Mutating an antibody against ClpS

The target was the ATP-dependent Clp protease adapter protein ClpS from Nostocales: MSVETIEKRSTTRKLAPQYRVLLHNDDYNSMEYVVQVLMTTVPSITQPQAISIMMEAHTNGLALVITCAQEHAEFYCETLKSHGLSSTIEPDE

The starting antibody Fv, with heavy (HC) and light (LC) chains each numbered sequentially, was: VH: EVQLVQSGAEVKKPGESLKISCKGSGYTFTDYLIHWVRQAPGQRLEWMGSIGTSSGFTAYNQKFKDRFVFSLDTSVSTAYLQISSLKAEDTAVYYCARLTYQGLDYWGQGTTVTVSS VL: DIQMTQSPSSVSASVGDRVTITCSASQGEYILLNWYQQKPGKAPKLLIYHASNLQSGVPSRFSGSGSGTDFTLTISSLQPEDFATYYCQYNAGLESTFGGGTKLEIK

Structure prediction before any mutation:
């Protein structure tokens, strides 16, 4: 693996547009369900983090799930929505 | 009514390829993930992976990352499973199912694939 | 890595019997556990979702219970049409794991 190859991959990932995946409050889903769906949809999210995200969405109406590249953000968002959760994405600015 | 209709049975020889279709109707196809599940004769259900019908992004069970490719044509509300370099152990029934709040609530009828010399 | 252990692997019972099938997760909390029925030559059918909720159109003789890592499917009065294989499933956002199945044979 060449230095140019490594540098190009790193630069590309650093410059890729970033999007925030947001969880919105809902009145239908249990805490247990929301936590489980978060943990299993976004691999980097731990149980304490999932509980915190769920609680913030409940308390404040909205919570940040993760910031990532657009393709992943779209997939996470559609996965959350497929499970019946309320989610959107927005550019990270 | 919600339906997932799969393409018909396939009889193939080792080394050949095939592509199974799964057409969704009665709902907004891009609202829900499609999961693929395999069942070899007399065996348990085996999760193969999923595809985001809006994003096209895929998640594969590690066992199926080599010769199995999920794809879509959202203009006709259809998911595809392509299997290349067929082996005898690929003999199975292949199912598509949609993922909702309830889980895998609607399944295709299954596509029987027989790979024999 | 959550493994689903389902037991028994098979059971023989008579019409009218109460049948209980179990499913255990190797670890974890907040398990999304579903139950499916599969008749020979047919696609699986969702019976119970999120451990205890009866899917629409499923007869009330089917029920699910459980918490933590241990879950049960109960058929309160076995009917001839209940001859099938039953699967539990840990159903999570991107991934899914099925139990080994329980084949229910009617005597």
């Amino acid at each position: 693996m060449s230095v140019e190859t490594i540098e190009k991959r790193s630069t590309t990932r650093k410059l890729a547009p970033q999007y925030r995946v947001l969880l919105h409050n809902d009145d239908y889903n249990s805490m247990e369900y929301v936590v489980q769906v978060l943990m299993t949809t976004v691999p980097s999210i731990t149980q304490p983090q999932a509980i915190s995200i769920m609680m913030e969405a409940h308390t404040n109406g909205l919570a940040l799930v993760i910031t990532c590249a657009q393709e992943h953000a779209e997939f996470y968002c559609e996965t959350l929505k497929s499970h019946g959760l309320s989610s959107t994405i927005e550019p990270d600015e | 009514e919600v339906q997932l209709v799969q393409s018909g049975a396939e009889v193939k020889k080792p080394g050949e390829s095939l592509k199974i279709s799964c057409k969704g109707s009665g709902y907004t196809f891009t609202d829900y993930l499609i999961h693929w599940v395999r069942q070899a004769p007399g065996q348990r259900l085996e999760w193969m992976g999923s595809i985001g019908t809006s994003s096209g992004f895929t998640a594969y069970n590690q066992k199926f990352k080599d010769r199995f490719v999920f794809s879509l044509d959202t203009s006709v509300s259809t998911a595809y499973l392509q299997i290349s370099s067929l082996k005898a152990e690929d003999t199975a029934v292949y199912y598509c199912a949609r993922l909702t709040y309830q889980g895998l609530d609607y399944w295709g009828q299954g596509t029987t694939v027989t790979v024999s010399s | 890595d959550i493994q689903m252990t389902q037991s028994p692997s098979s059971v023989s019972a008579s019409v009218g019997d109460r049948v209980t099938i179990t499913c255990s997760a190797s670890q974890g909390e907040y398990i999304l556990l579903n139950w499916y029925q599969q008749k020979p030559g047919k696609a699986p059918k969702l019976l119970i979702y999120h451990a205890s909720n009866l899917q629409s159109g499923v007869p009330s003789r089917f029920s699910g219970s459980g918490s933590g890592t241990d879950f049960t499917l109960t058929i309160s009065s076995l009917q001839p049409e209940d001859f099938a294989t039953y699967y539990c499933q840990y159903n999570a956002g991107l991934e899914s794991t099925f139990g080994g199945g329980t084949k229910l044979e009617i005597k």

All structures here came from modelling, and all effects on binding were predicted from those models, not measured.

The first step was LC H50Y, in CDR-L2, where the histidine rested against target Y33. The variant badly underperformed the starting design in silico. It produced no reliable bound structure, so the contacts offered no explanation.

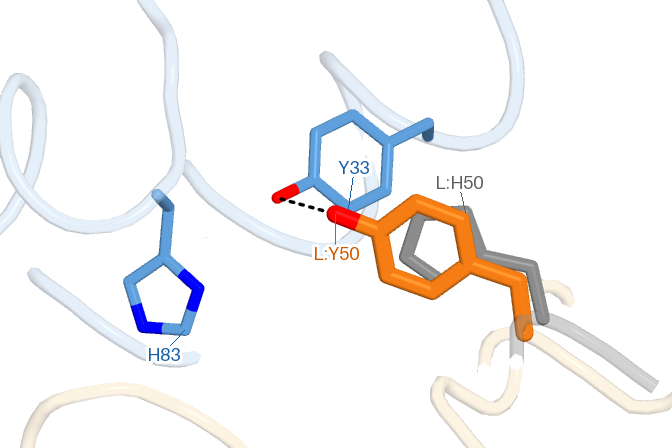
LC H50Y near target Y33 and H83, with the old side chain in gray, the new one in orange and target residues in blue. Throughout, dashed lines are the polar contacts of just the one model drawn; the description keeps to bonds found in a majority of the models.

Next came HC Y32I, replacing a CDR-H1 tyrosine that lay against target S82. This was expected to reduce affinity sharply. Isoleucine only grazed S82, probably because a short, branched side chain could not cover the surface that the ring had.

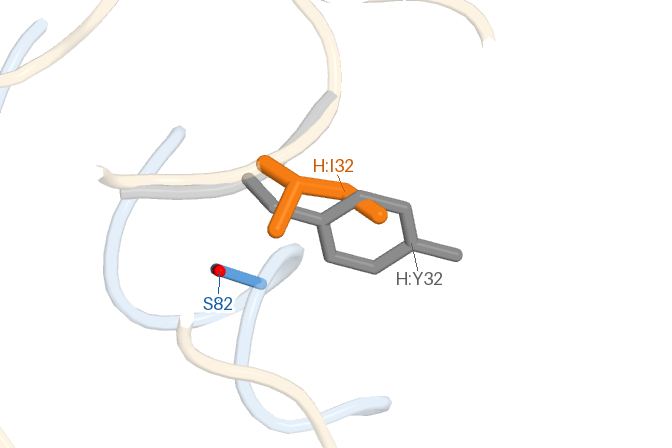
HC Y32I beside target S82.

HC T100P altered a CDR-H3 threonine that just brushed target S82 and H83. The variant was predicted to bind far more weakly and could not be placed with confidence. Proline restricts the backbone, and may have disturbed the neighbors HC L99 and Y101, whose backbones hydrogen-bonded to target S82.

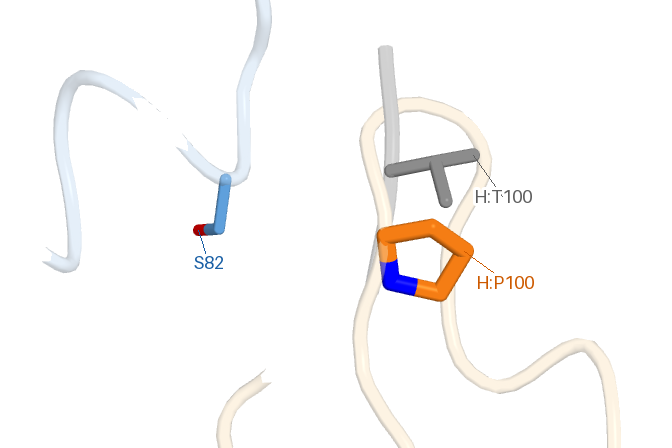
HC T100P with target S82.

The fourth step paired LC Y30L with LC N91S. In CDR-L1, the tyrosine contacted target E32, V35, Q36 and Q47, with a backbone hydrogen bond to Q36. In CDR-L3, the asparagine scarcely reached target H83. The pair outperformed the starting design in silico, and this variant became the current lead.

Leucine kept only target E32 and V35, serine made no lasting contact, and LC E29 lost its hydrogen bond to target Q47. However, target T40 gained a hydrogen bond from the LC A92 backbone and a contact with LC E95. Smaller side chains may have let CDR-L3 settle closer, though neither mutation was tested alone.

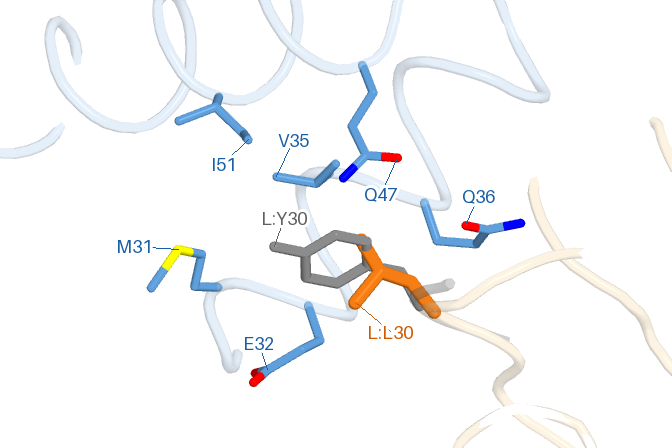
LC Y30L among target M31, E32, V35, Q36, Q47 and I51.

HC L33Q and HC F57V were then tried together. The CDR-H1 leucine sat against target E78 and T79, with a backbone hydrogen bond to S82, while the CDR-H2 phenylalanine covered target E71, H72 and F75. The combination was predicted to be very harmful, and no trustworthy complex emerged. Making one side chain polar and shrinking the other plausibly stripped nonpolar cover from this helix, but their effects could not be separated.

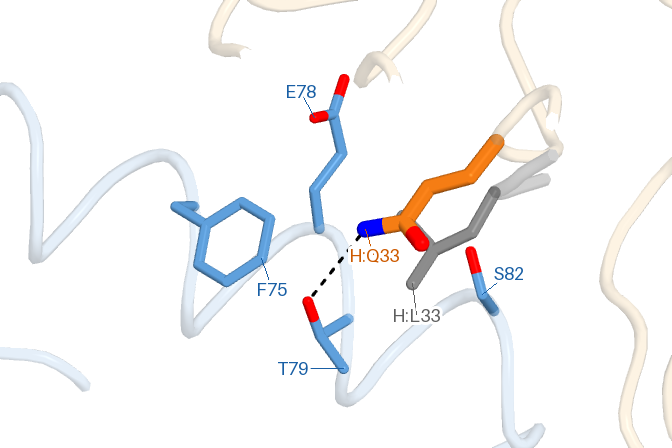
HC L33Q with target F75, E78, T79 and S82.

LC G93V added a side chain to a CDR-L3 glycine whose backbone hydrogen-bonded to target T40 and H83. A large loss of affinity was predicted. Valine reached target T41, F75 and T79, but the glycine's hydrogen bonds vanished, as did those from the LC A92 and L94 backbones to target T40. The loop probably needed glycine's small size or flexibility to bring its backbone so close.

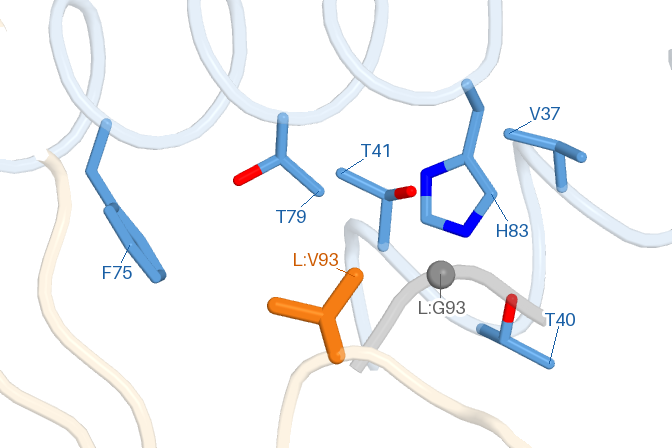
LC G93V amid target V37, T40, T41, F75, T79 and H83.

In CDR-H2, HC S54D replaced a serine that hydrogen-bonded through its backbone to target E78. It underperformed the current lead in silico by a wide margin. That bond survived, but HC S55 lost contact with target E74, and HC F57 with target H72. A negative charge beside the target's glutamates likely pushed the loop away.

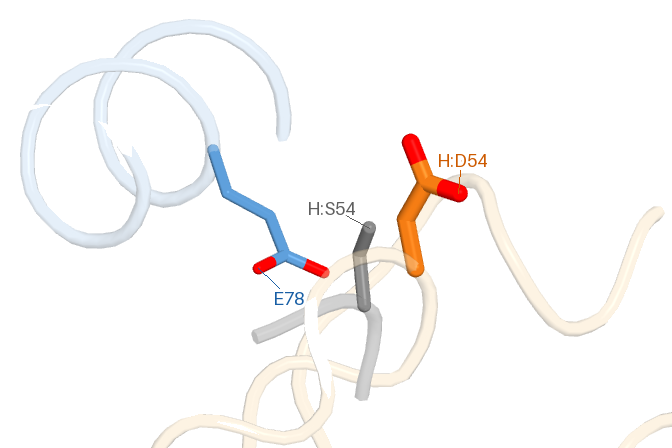
HC S54D next to target E78.

The eighth step combined HC G56Y in CDR-H2 with HC T100V. The glycine had only grazed target E78, and the threonine target S82 and H83. Much weaker binding was predicted. Tyrosine found no stable partner, and valine just skimmed S82. HC Y101 picked up target H83, but S82 lost its contact with HC Y32 and its hydrogen bond to HC L99. Either mutation could have shifted the loops.

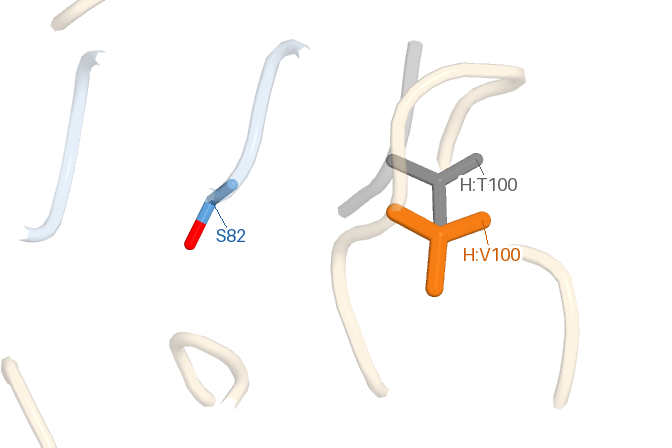
HC T100V alongside target S82.

HC L33T changed only the leucine that lay against target E78 and T79 and bonded through its backbone to S82. This was expected to reduce affinity greatly. Threonine kept the hydrogen bond but lost both other contacts, and the light chain's contacts rearranged. As the earlier glutamine variant had hinted, the position seemed to need a sizeable nonpolar side chain.

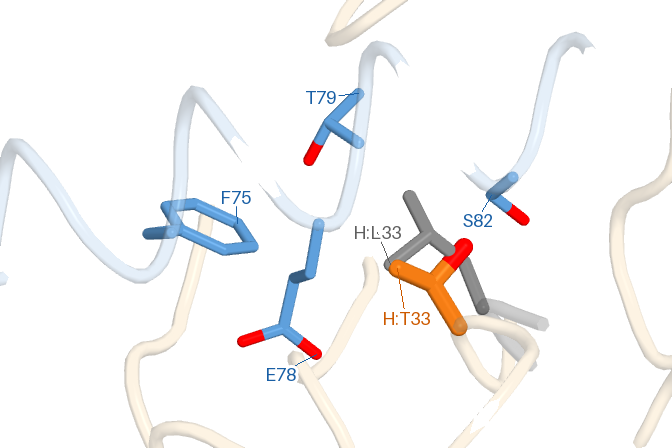
HC L33T facing target F75, E78, T79 and S82.

LC H50Y was then tried on the current lead, where the histidine still leaned on target Y33. Again the mutation was predicted to be very harmful. This time there was a structure to inspect: the tyrosine touched and hydrogen-bonded to target Y33, but HC Y101 lost that same residue, and HC Y32 lost target S82. The larger ring may have crowded CDR-H3, costing more than the new bond returned.

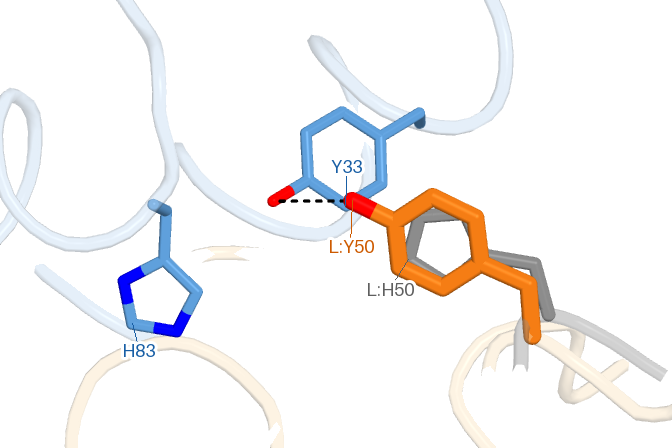
LC H50Y shown with target Y33 and H83.

HC T100S trimmed a methyl group from the threonine at the edge of target S82 and H83. The variant was predicted to bind more weakly. Serine made the same faint contacts, yet HC Y32 lost target S82, LC L30 lost target E32, and LC L94 lost target T79. Together with the proline and valine variants, this suggested that threonine helped shape the loop.

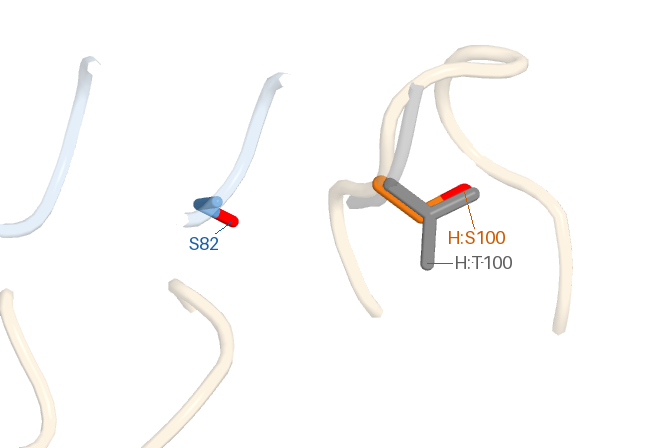
HC T100S close to target S82.

HC S55N replaced a CDR-H2 serine that touched target E74 and hydrogen-bonded to target E78 through both backbone and side chain. It heavily underperformed in silico, with no dependable binding geometry. Asparagine can also donate hydrogen bonds, but it may have been too long to stand in for the hydroxyl.

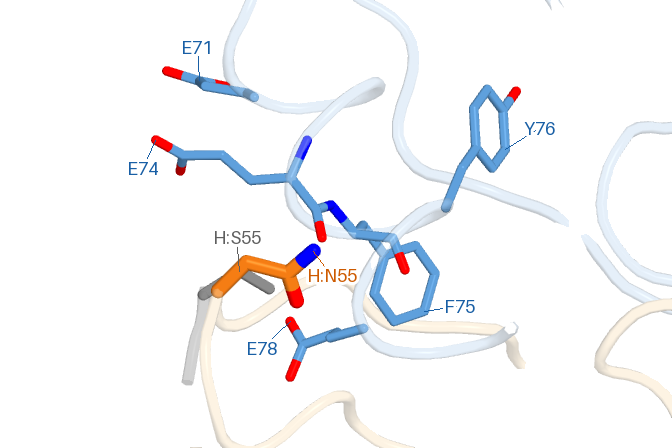
HC S55N laid onto the current lead's pose, with target E71, E74, F75, Y76 and E78.

With LC Y90I, CDR-L3 gave up a tyrosine that hydrogen-bonded to target Q36. The mutation was predicted to be harmful. Isoleucine made no persistent target contact, and backbone hydrogen bonds disappeared between LC A92 and target T40 and between LC G93 and target H83. The ring may therefore have helped support the loop.

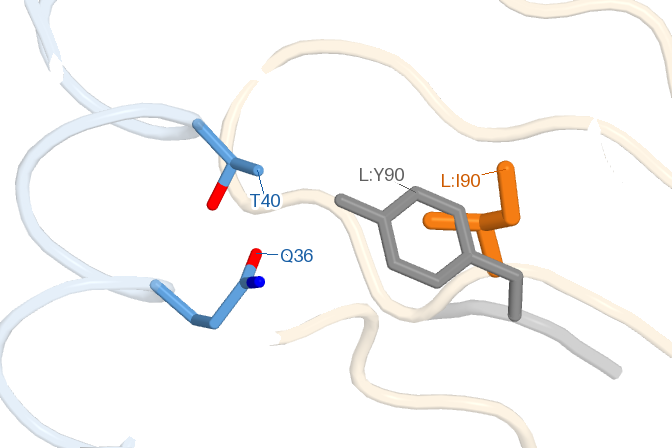
LC Y90I with target Q36 and T40.

HC S54I returned to the serine whose backbone bonded to target E78. The variant was predicted to bind more tightly and took over as the current lead. Isoleucine kept the bond and also nestled against E78, while HC S55 gained contact with target F75. Unlike aspartate, it could presumably cover the glutamate's carbon chain without charge repulsion.

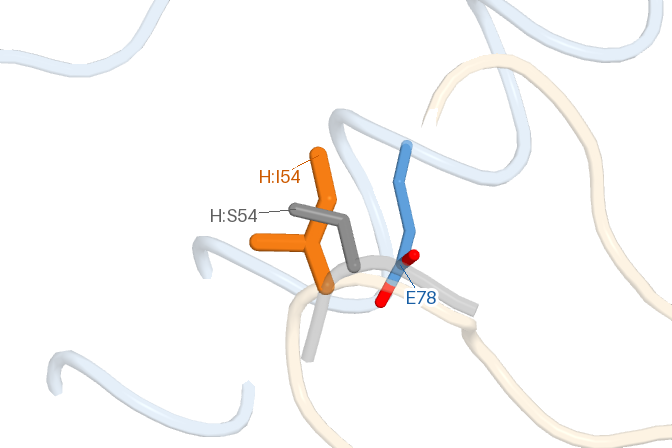
HC S54I beside target E78.

LC L94F enlarged a CDR-L3 leucine that contacted target T41, F75 and T79 and shared a backbone hydrogen bond with target T40. It was expected to enhance affinity, and was carried forward. Phenylalanine kept only F75 and T79, and LC Y90 lost its bond to target Q36. In exchange, HC L33 reached target F75, the LC E29 backbone bonded to target Q36, and LC I31 replaced LC L30 against target E32. The aromatic ring may have made a snugger nonpolar cluster around F75.

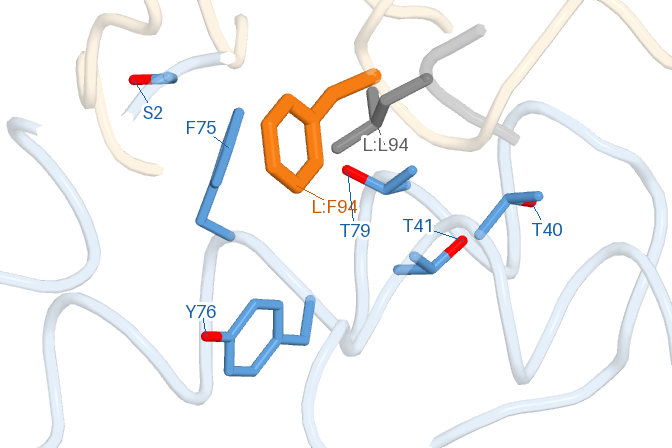
LC L94F with target S2, T40, T41, F75, Y76 and T79.

LC L32F was then combined with LC F94H. The CDR-L1 leucine lay against target Y33 and Q36, and the phenylalanine against target F75 and T79. This variant underperformed the current lead in silico. LC F32 touched target Q36, V37 and T40 but not Y33, and LC H94 kept only target F75, which lost its contacts with HC L33 and A59. The more polar histidine may have loosened that cluster, although LC L32F could also have been responsible.

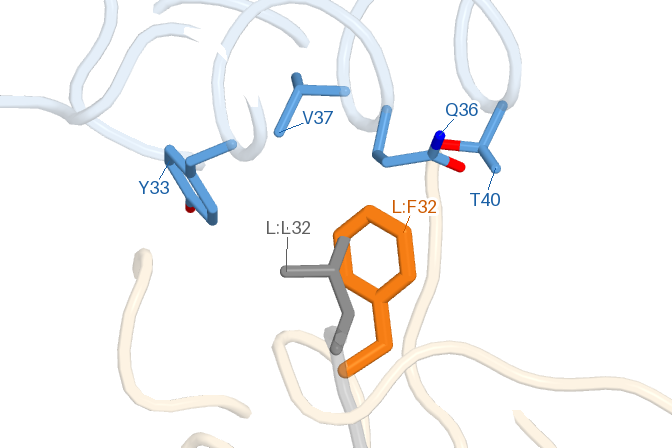
LC L32F among target Y33, Q36, V37 and T40.

The best design overall carried HC S54I with LC Y30L, N91S and L94F. It had a confidently modelled interface and far outperformed the starting antibody in silico.

Its sequence was: VH: EVQLVQSGAEVKKPGESLKISCKGSGYTFTDYLIHWVRQAPGQRLEWMGSIGTISGFTAYNQKFKDRFVFSLDTSVSTAYLQISSLKAEDTAVYYCARLTYQGLDYWGQGTTVTVSS VL: DIQMTQSPSSVSASVGDRVTITCSASQGELILLNWYQQKPGKAPKLLIYHASNLQSGVPSRFSGSGSGTDFTLTISSLQPEDFATYYCQYSAGFESTFGGGTKLEIK

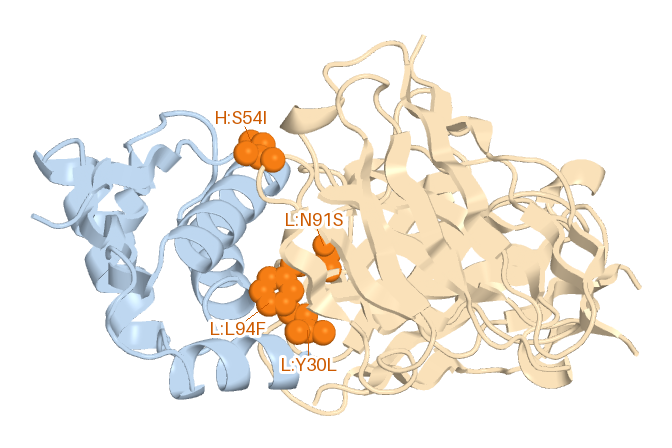
The whole final complex, with the target in pale blue, the antibody in pale orange and side chains that differ from the start as orange spheres.

On this target, the predictions favored nonpolar cover over ClpS F75 and T79, supplied by HC L33 and LC F94, with HC F57 also against F75. Around target E78, they favored a nonpolar side chain at HC 54 and a small hydroxyl at HC 55. Target S82 was best served by the ring of HC Y32 and backbone hydrogen bonds from HC L33, L99 and Y101, with threonine kept at HC 100. Target Y33 and Q36 were met by LC I31 and L32, with the compact LC H50 and HC Y101 sharing Y33. Glycine at LC 93 supplied backbone bonds to target T40 and H83, and tyrosine was preferred at LC 90.

The predictions argued against negative charge near target E78, smaller or polar replacements for the residues covering target F75 and T79, and extra bulk at HC 55, LC 50 or LC 93. A new contact tended to be a poor trade when it displaced those its neighbors already made.